Sequence edits in a nanobody modelled against a barstar family protein

A tryptophan in a surface loop was the most distinctive residue of the site on the target, a barstar family protein from Brevundimonas (the sequence may cover only one domain). The binder was a 115-residue nanobody, numbered sequentially along its chain rather than by an antibody convention. The structures and effects described here are model predictions, and none was checked by experiment.

Target sequence: MEIVLDGREWQTEAEFIEAVLAGVDAPPWHGRNYNALRDSFVTGSINGIEAPYDFTIRMPLDPSPEVADAVRYFVARISDWREEGAPLSVRLD

Starting nanobody: QVQLVESGGGLVQAGGSLRLSCAASGFTVSSYDVAWYRQAPGKEREWVAAILRGDGSTKYADSVKGRFTISRDNAKNTVYLQMNSLKPEDTAVYYCYVHIGRQYWGQGTQVTVSA

A model of the two together, with the target as the first chain:
Amino acid sequence: MEIVLDGREWQTEAEFIEAVLAGVDAPPWHGRNYNALRDSFVTGSINGIEAPYDFTIRMPLDPSPEVADAVRYFVARISDWREEGAPLSVRLD
Amino acid sequence: QVQLVESGGGLVQAGGSLRLSCAASGFTVSSYDVAWYRQAPGKEREWVAAILRGDGSTKYADSVKGRFTISRDNAKNTVYLQMNSLKPEDTAVYYCYVHIGRQYWGQGTQVTVSA
């Protein structure tokens, strides 16, 4: 499933994480941390849209350091989980 | 076959307490997130509480935090919702919920809180 995350208005890490969760139709109780993301993305059976996830991230033109760091960290985590066998990918548009 | 059967609803005065039960079959309650939702007349179904798979961490909607407690008994394969300090606005049909490849809902149990 291609999931496009439009970051034009992101100012904070929290806004990015909320966009990720909305993109996969996460339940209202989904945790907003990487342990929770790993659990739902790798183990599965939590989000309304099931894996595989193919993220396309559209960065703001001049992202804050907080947003830039959050996206970089997310990309690294997706790469790690993919190497563990999860059906995940991410690209910057 | 996944089934969820709610019980324990009823009529109670404001300030009172009720305990709802969700008896599950066809899956192990500790292996999936299990949640309670409610639907009041004329409103959309809203999330109330969840107990997470694994360690049993709990999450609550702001409107019930501090008044409601979700728990589970793995031996009985049952999830509970303890509702304290009930208010008339808690009046609704309460549904147990799990997502296992798709959504599964119980039939619901009516809770009515009189002023």
């Amino acid at each position: 499933m291609e999931i496009v995350l439009d970051g034009r208005e992101w100012q904070t890490e929290a806004e990015f994480i909320e966009a990720v969760l909305a993109g996969v139709d996460a339940p209202p109780w989904h945790g907003r941390n990487y342990n929770a993301l790993r659990d739902s993305f790798v183990t599965g059976s939590i989000n309304g849209i099931e894996a595989p996830y193919d993220f396309t991230i559209r960065m703001p033109l001049d992202p804050s350091p907080e947003v830039a760091d959050a996206v970089r960290y997310f990309v690294a985590r997706i790469s790690d989980w993919r190497e563990e066998g999860a059906p995940l990918s991410v690209r910057l548009d | 076959q996944v089934q969820l059967v709610e019980s324990g609803g009823g009529l109670v005065q404001a300030g009172g307490s009720l305990r709802l039960s969700c008896a599950a079959s066809g899956f192990t309650v500790s292996s999936y997130d299990v949640a309670w939702y409610r639907q009041a007349p004329g409103k959309e179904r809203e999330w109330v509480a969840a107990i997470l798979r694994g360690d049993g961490s709990t999450k609550y909607a702001d409107s019930v935090k501090g008044r409601f407690t979700i728990s589970r008994d793995n031996a009985k394969n049952t999830v509970y919702l303890q509702m304290n300090s009930l208010k008339p606005e808690d009046t609704a049909v309460y549904y147990c919920y799990v997502h296992i490849g798709r959504q599964y809902w119980g039939q619901g149990t009516q809770v009515t809180v009189s002023a």

In the starting model, target Trp29 was surrounded by binder Asp33 and Ala35 of CDR1, Ala50, Leu52 and Lys59 of CDR2, Tyr97 of CDR3, and framework residues Tyr37 and Trp47. Asp33 also hydrogen-bonded to it, and Trp47 reached target Pro28. Nearby, binder Arg53 engaged target Asp39, Thr43 and Gly44, while binder Tyr32 rested against target Ser45. Each step edited the baseline, meaning the best design up to that point, and was compared with it.

Step 1 was His99→Glu, in CDR3, which the model suggested left affinity lower than before. The histidine had only grazed target Ser45, Ile46, Asn47 and Glu50, and the variant could not be placed reliably. A carboxylate near target Glu50 would plausibly be repelled. The edit was discarded.

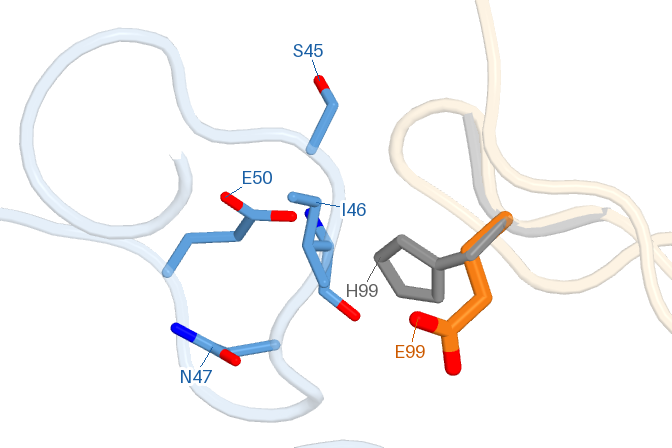
His99→Glu laid onto the earlier pose beside target Ser45, Ile46, Asn47 and Glu50, with the old side chain gray, the new one orange and target residues blue. Throughout, dashed lines are the polar contacts of just the one model drawn; the description keeps to bonds found in a majority of the models.

In step 2, Leu52→Trp in CDR2 was predicted to weaken binding. The leucine had lain against target Trp29, whereas the variant yielded no dependable complex. A second indole may have been too bulky for this already crowded spot, and leucine stayed.

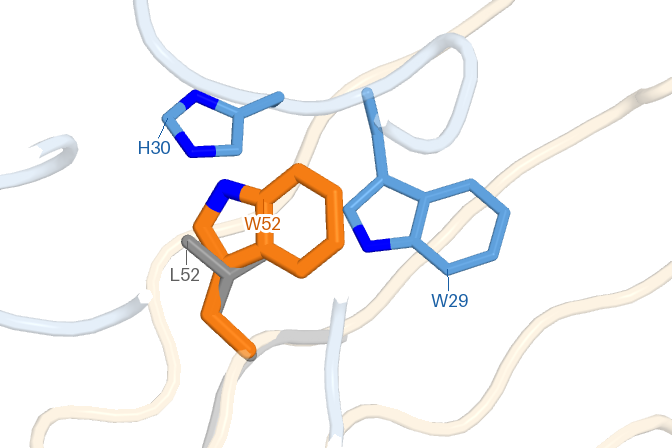
Leu52→Trp laid onto the earlier pose, with target Trp29 and His30.

The Ala50→Tyr edit of step 3, also in CDR2, compromised predicted affinity. The alanine methyl had touched target Trp29, and with tyrosine the binding mode became uncertain. A small side chain here probably left room for the target's ring, so a phenol would have competed for that space. Alanine was retained.

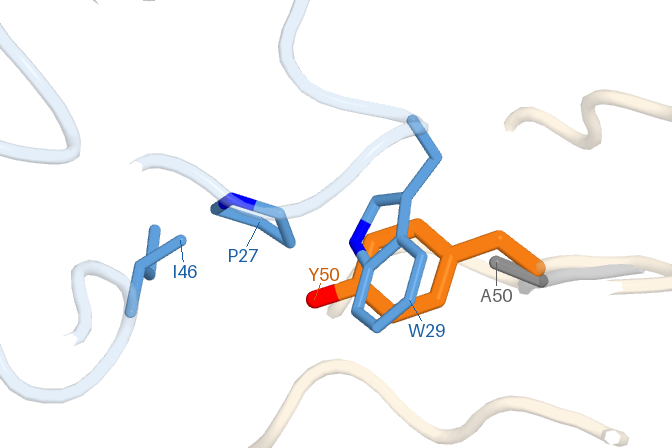
Ala50→Tyr laid onto the earlier pose, with target Pro27, Trp29 and Ile46.

Step 4, Tyr32→Trp in CDR1, was a probable impairment of binding. Tyrosine had leaned on target Ser45, and the model found no convincing arrangement for the tryptophan variant. The larger ring may have fitted poorly against this loop, although no contacts were available to confirm that. The baseline stood.

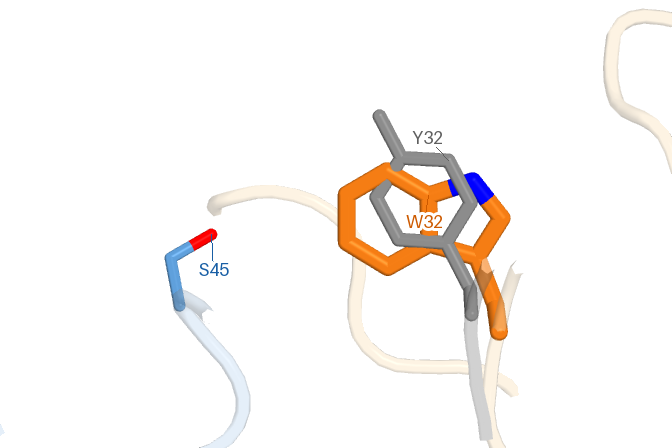
Tyr32→Trp beside target Ser45.

For step 5, the model suggested that His99→Val lowered affinity. The histidine's light contacts with target Ser45, Ile46, Asn47 and Glu50 gave way to an unresolved binding mode. Short, branched and nonpolar, valine could offer no hydrogen bond to this largely polar stretch, which may explain the loss. It was not adopted.

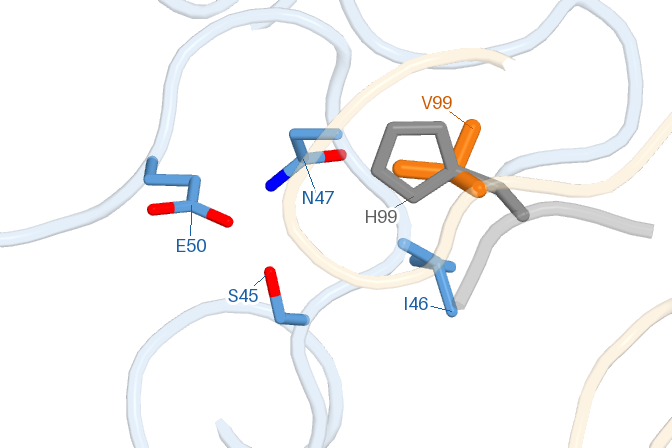
His99→Val with target Ser45, Ile46, Asn47 and Glu50.

In step 6, Leu52→Gln was predicted to strengthen binding greatly. Glutamine only brushed target Trp29, where leucine had made firmer contact, but binder His99 gained a hydrogen bond to target Glu50. The local contacts did not explain so large a gain. Together with step 2, the result hinted that a flexible polar side chain suited this position better than hydrophobic bulk, perhaps by letting the nanobody settle differently. This variant became the baseline.

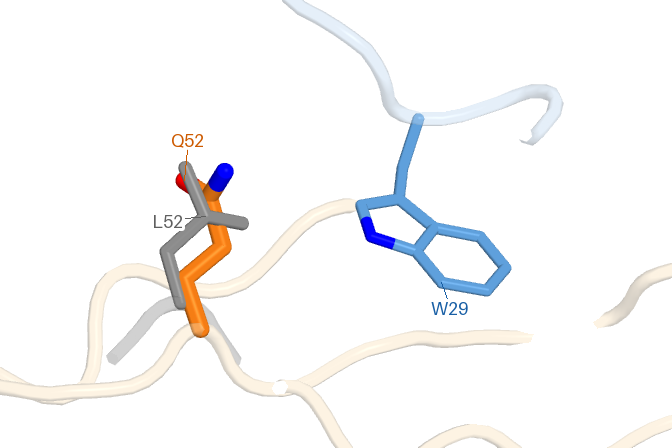
Leu52→Gln beside target Trp29.

The Gly101→Arg edit of step 7, in CDR3, left predicted affinity about where it was. Like glycine, arginine made only glancing contact with target Ser45 and Glu50, and it formed no salt bridge. Binder His99 meanwhile traded packing against Glu50 for packing against Ser45. A positive charge merely close to the acid apparently added little, and glycine was kept.

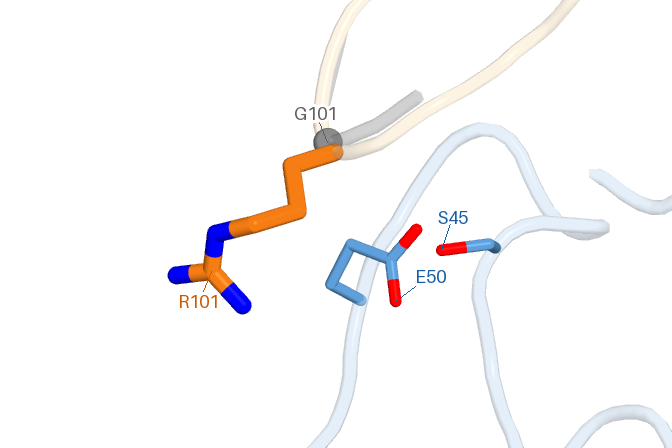
Gly101→Arg with target Ser45 and Glu50.

Step 8, His99→Lys, was a probable improvement in binding. In the baseline, histidine had hydrogen-bonded to target Glu50 and the Asn47 backbone while lying against Gly48 and Glu50. Lysine preserved the backbone bond, ran alongside Asn47 and Gly48, and formed a salt bridge with Glu50. Histidine is mostly uncharged at neutral pH, so a full positive charge on a flexible chain likely made a better partner for the carboxylate. Lys99 joined Gln52 in the baseline.

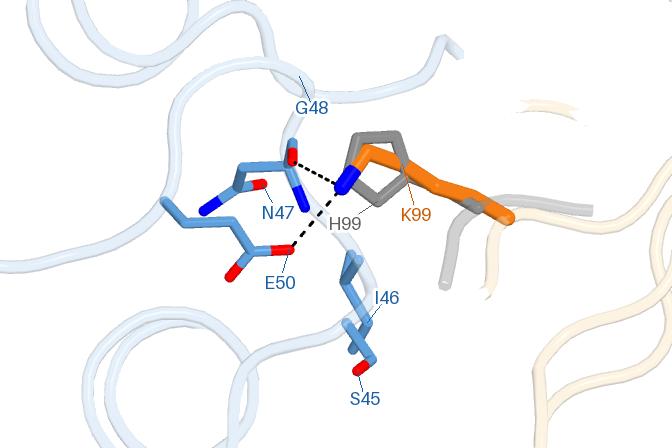
His99→Lys with target Ser45, Ile46, Asn47, Gly48 and Glu50.

At step 9, the model suggested that Tyr32→Thr reduced affinity. Threonine lost the tyrosine's contact with target Ser45 and found no lasting replacement, and binder Arg53 no longer rested on target Ile46. Since both a larger and a smaller residue had fared worse, tyrosine seemed to be about the size needed to reach the loop without crowding it. It remained in place.

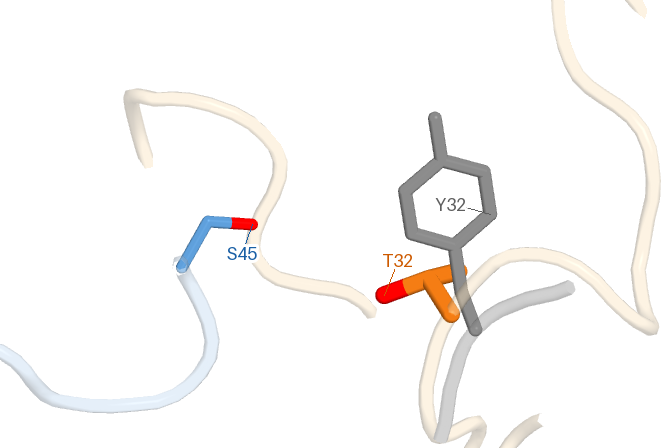
Tyr32→Thr beside target Ser45.

In step 10, Arg53→Ala in CDR2 was predicted to weaken binding severely. Arginine had formed a salt bridge with target Asp39, hydrogen-bonded to the backbones of Asp39 and Gly44, and lain across Thr43 and Ile46. Alanine sustained none of this. Binder Tyr32 also lost target Ser45, and binder Lys99 lost its hydrogen bond and packing with target Asn47. The arginine therefore appeared to steady the neighboring contacts as well as supplying its own, and the edit was dropped.

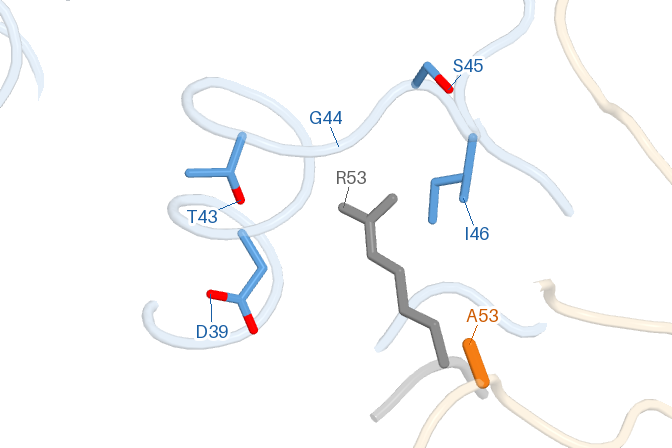
Arg53→Ala with target Asp39, Thr43, Gly44, Ser45 and Ile46.

The Gly101→Asn edit of step 11 boosted predicted affinity. Neither residue held a persistent contact with the target in this comparison, but binder Gln52 now nestled against target Trp29. The benefit was presumably indirect, and the contacts did not reveal its cause. Simply replacing a flexible glycine was an incomplete explanation, because arginine had made no difference on an earlier baseline. Asn101 was taken into the baseline.

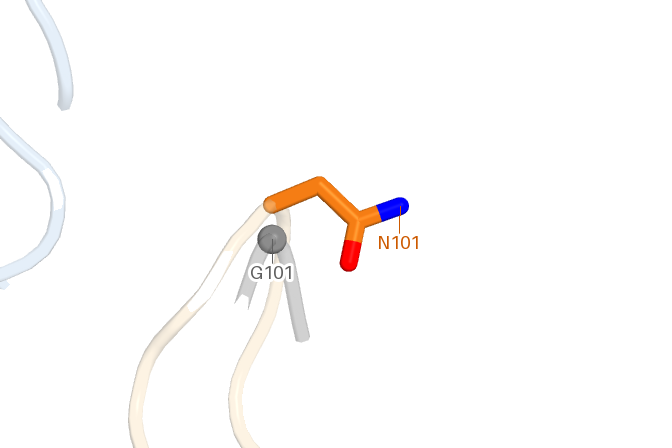
Gly101→Asn, with no target residue near enough to be drawn.

Step 12, Ala35→Pro in CDR1, was a probable severe impairment of binding. Proline still touched target Trp29, as alanine had, but binder Gln52 and Tyr97 both lost their contact with it. Proline restricts the backbone and lacks an amide hydrogen, so it may have distorted the strand supporting the tryptophan pocket. Ala35 was left as it was.

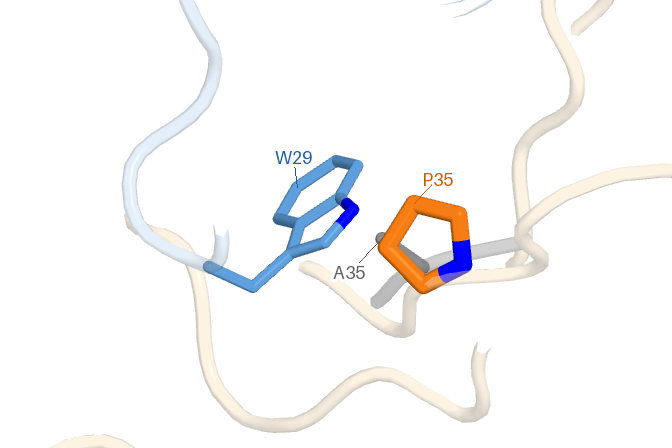
Ala35→Pro beside target Trp29.

For step 13, the model suggested that Arg53→Tyr left affinity far lower than before. The arginine had supplied the salt bridge to target Asp39, a hydrogen bond to the Gly44 backbone and contact with Thr43 and Ile46, and its replacement gave no trustworthy complex. Read alongside the alanine result, this implied that bulk could not substitute for a long, charged hydrogen-bond donor. Arginine stayed.

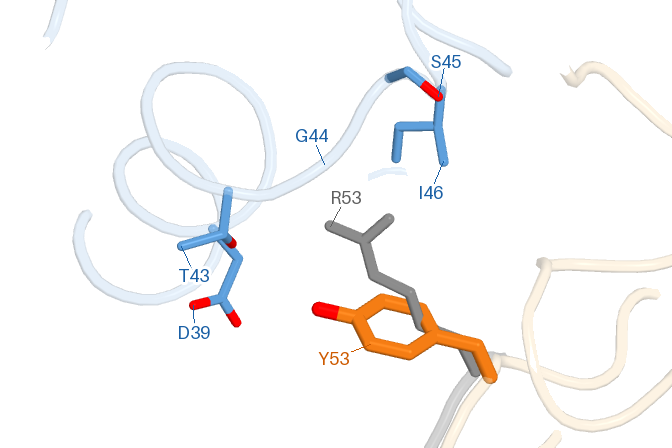
Arg53→Tyr with target Asp39, Thr43, Gly44, Ser45 and Ile46.

In step 14, Lys99→Phe was predicted to weaken binding sharply. Lysine had lain along target Ile46 and Gly48 while bonding to the Asn47 backbone and pairing with Glu50. The phenylalanine variant could not be positioned with any certainty. Its rigid, nonpolar ring could make neither polar interaction, the likely reason for the drop, and it was rejected.

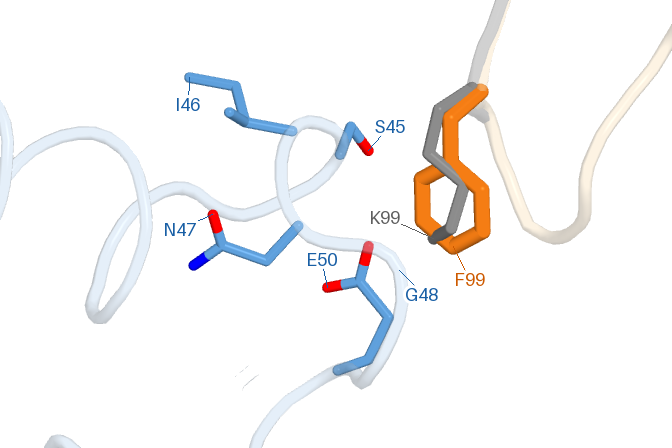
Lys99→Phe laid onto the earlier pose, with target Ser45, Ile46, Asn47, Gly48 and Glu50.

The Lys99→Tyr edit of step 15 heavily compromised predicted affinity. Again, no reliable complex replaced the one in which lysine linked target Asn47 and Glu50. Adding a hydroxyl to the ring apparently made up for neither the lost charge nor the lost flexibility. The baseline was unchanged.

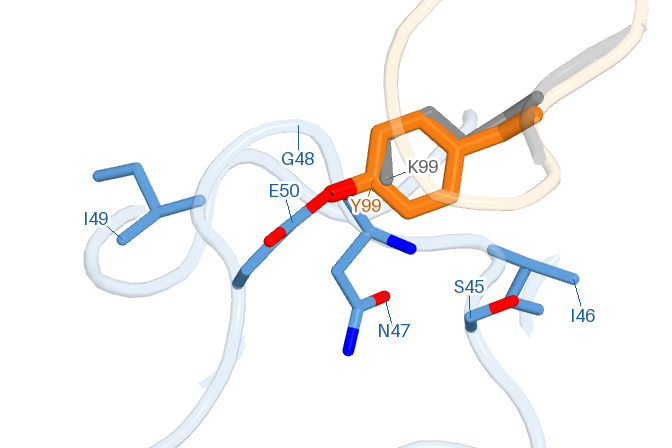
Lys99→Tyr with target Ser45, Ile46, Asn47, Gly48, Ile49 and Glu50.

Step 16, Lys99→Arg, was a probable impairment of binding, though a milder one than the aromatic edits. Arginine sat against target Asn47 and Gly48 but lacked the lysine's salt bridge to Glu50, its bond to the Asn47 backbone and its contact with Ile46. Charge alone thus seemed insufficient, with the compact amine of lysine fitting where the broader guanidinium did not. Lysine was retained.

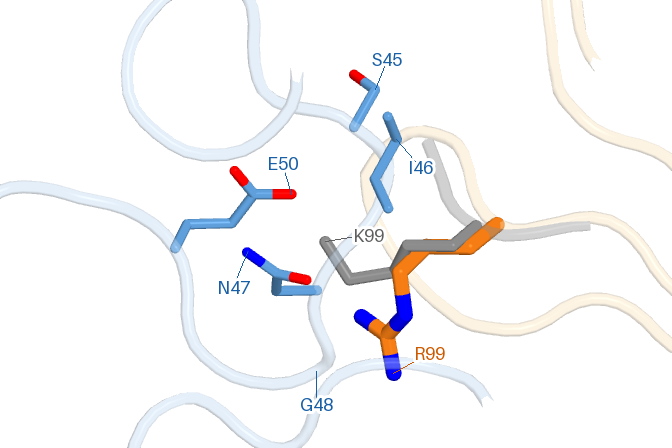
Lys99→Arg with target Ser45, Ile46, Asn47, Gly48 and Glu50.

The best design overall was that of step 11, carrying Leu52→Gln + His99→Lys + Gly101→Asn. It was predicted to bind far better than the starting nanobody, and its interface was modelled with confidence.

Final nanobody: QVQLVESGGGLVQAGGSLRLSCAASGFTVSSYDVAWYRQAPGKEREWVAAIQRGDGSTKYADSVKGRFTISRDNAKNTVYLQMNSLKPEDTAVYYCYVKINRQYWGQGTQVTVSA

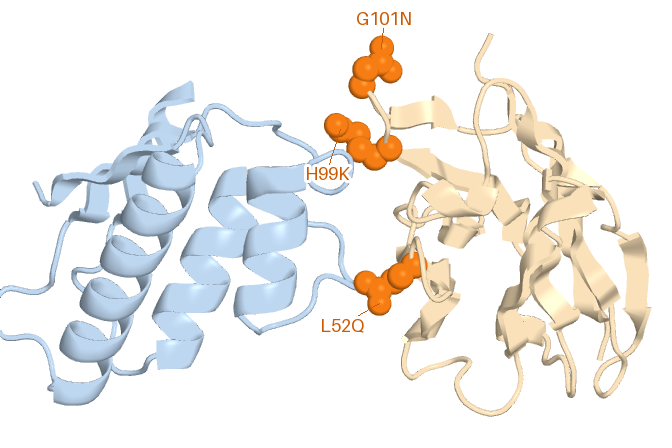
The whole final complex, with the target pale blue, the binder pale orange and the side chains that differ from the start as orange spheres.

Taken together, the predictions favored a pocket for target Trp29 combined with precisely placed positive charges. In the pocket, they favored keeping alanine at binder positions 35 and 50, with glutamine at 52. Binder Asp33, Tyr37, Trp47, Lys59 and Tyr97 also lined it but were never varied. Target Asp39 and the Gly44 backbone were best served by binder Arg53, and target Glu50 and the Asn47 backbone by binder Lys99. Tyrosine was preferred at binder position 32, against target Ser45, and asparagine at 101 helped without a direct contact. The changes to avoid in the binder were large rings at 50 or 52, proline at 35, a larger or smaller residue at 32, loss of the arginine at 53, and an acidic, nonpolar or aromatic replacement for the lysine at 99, where even arginine fell short.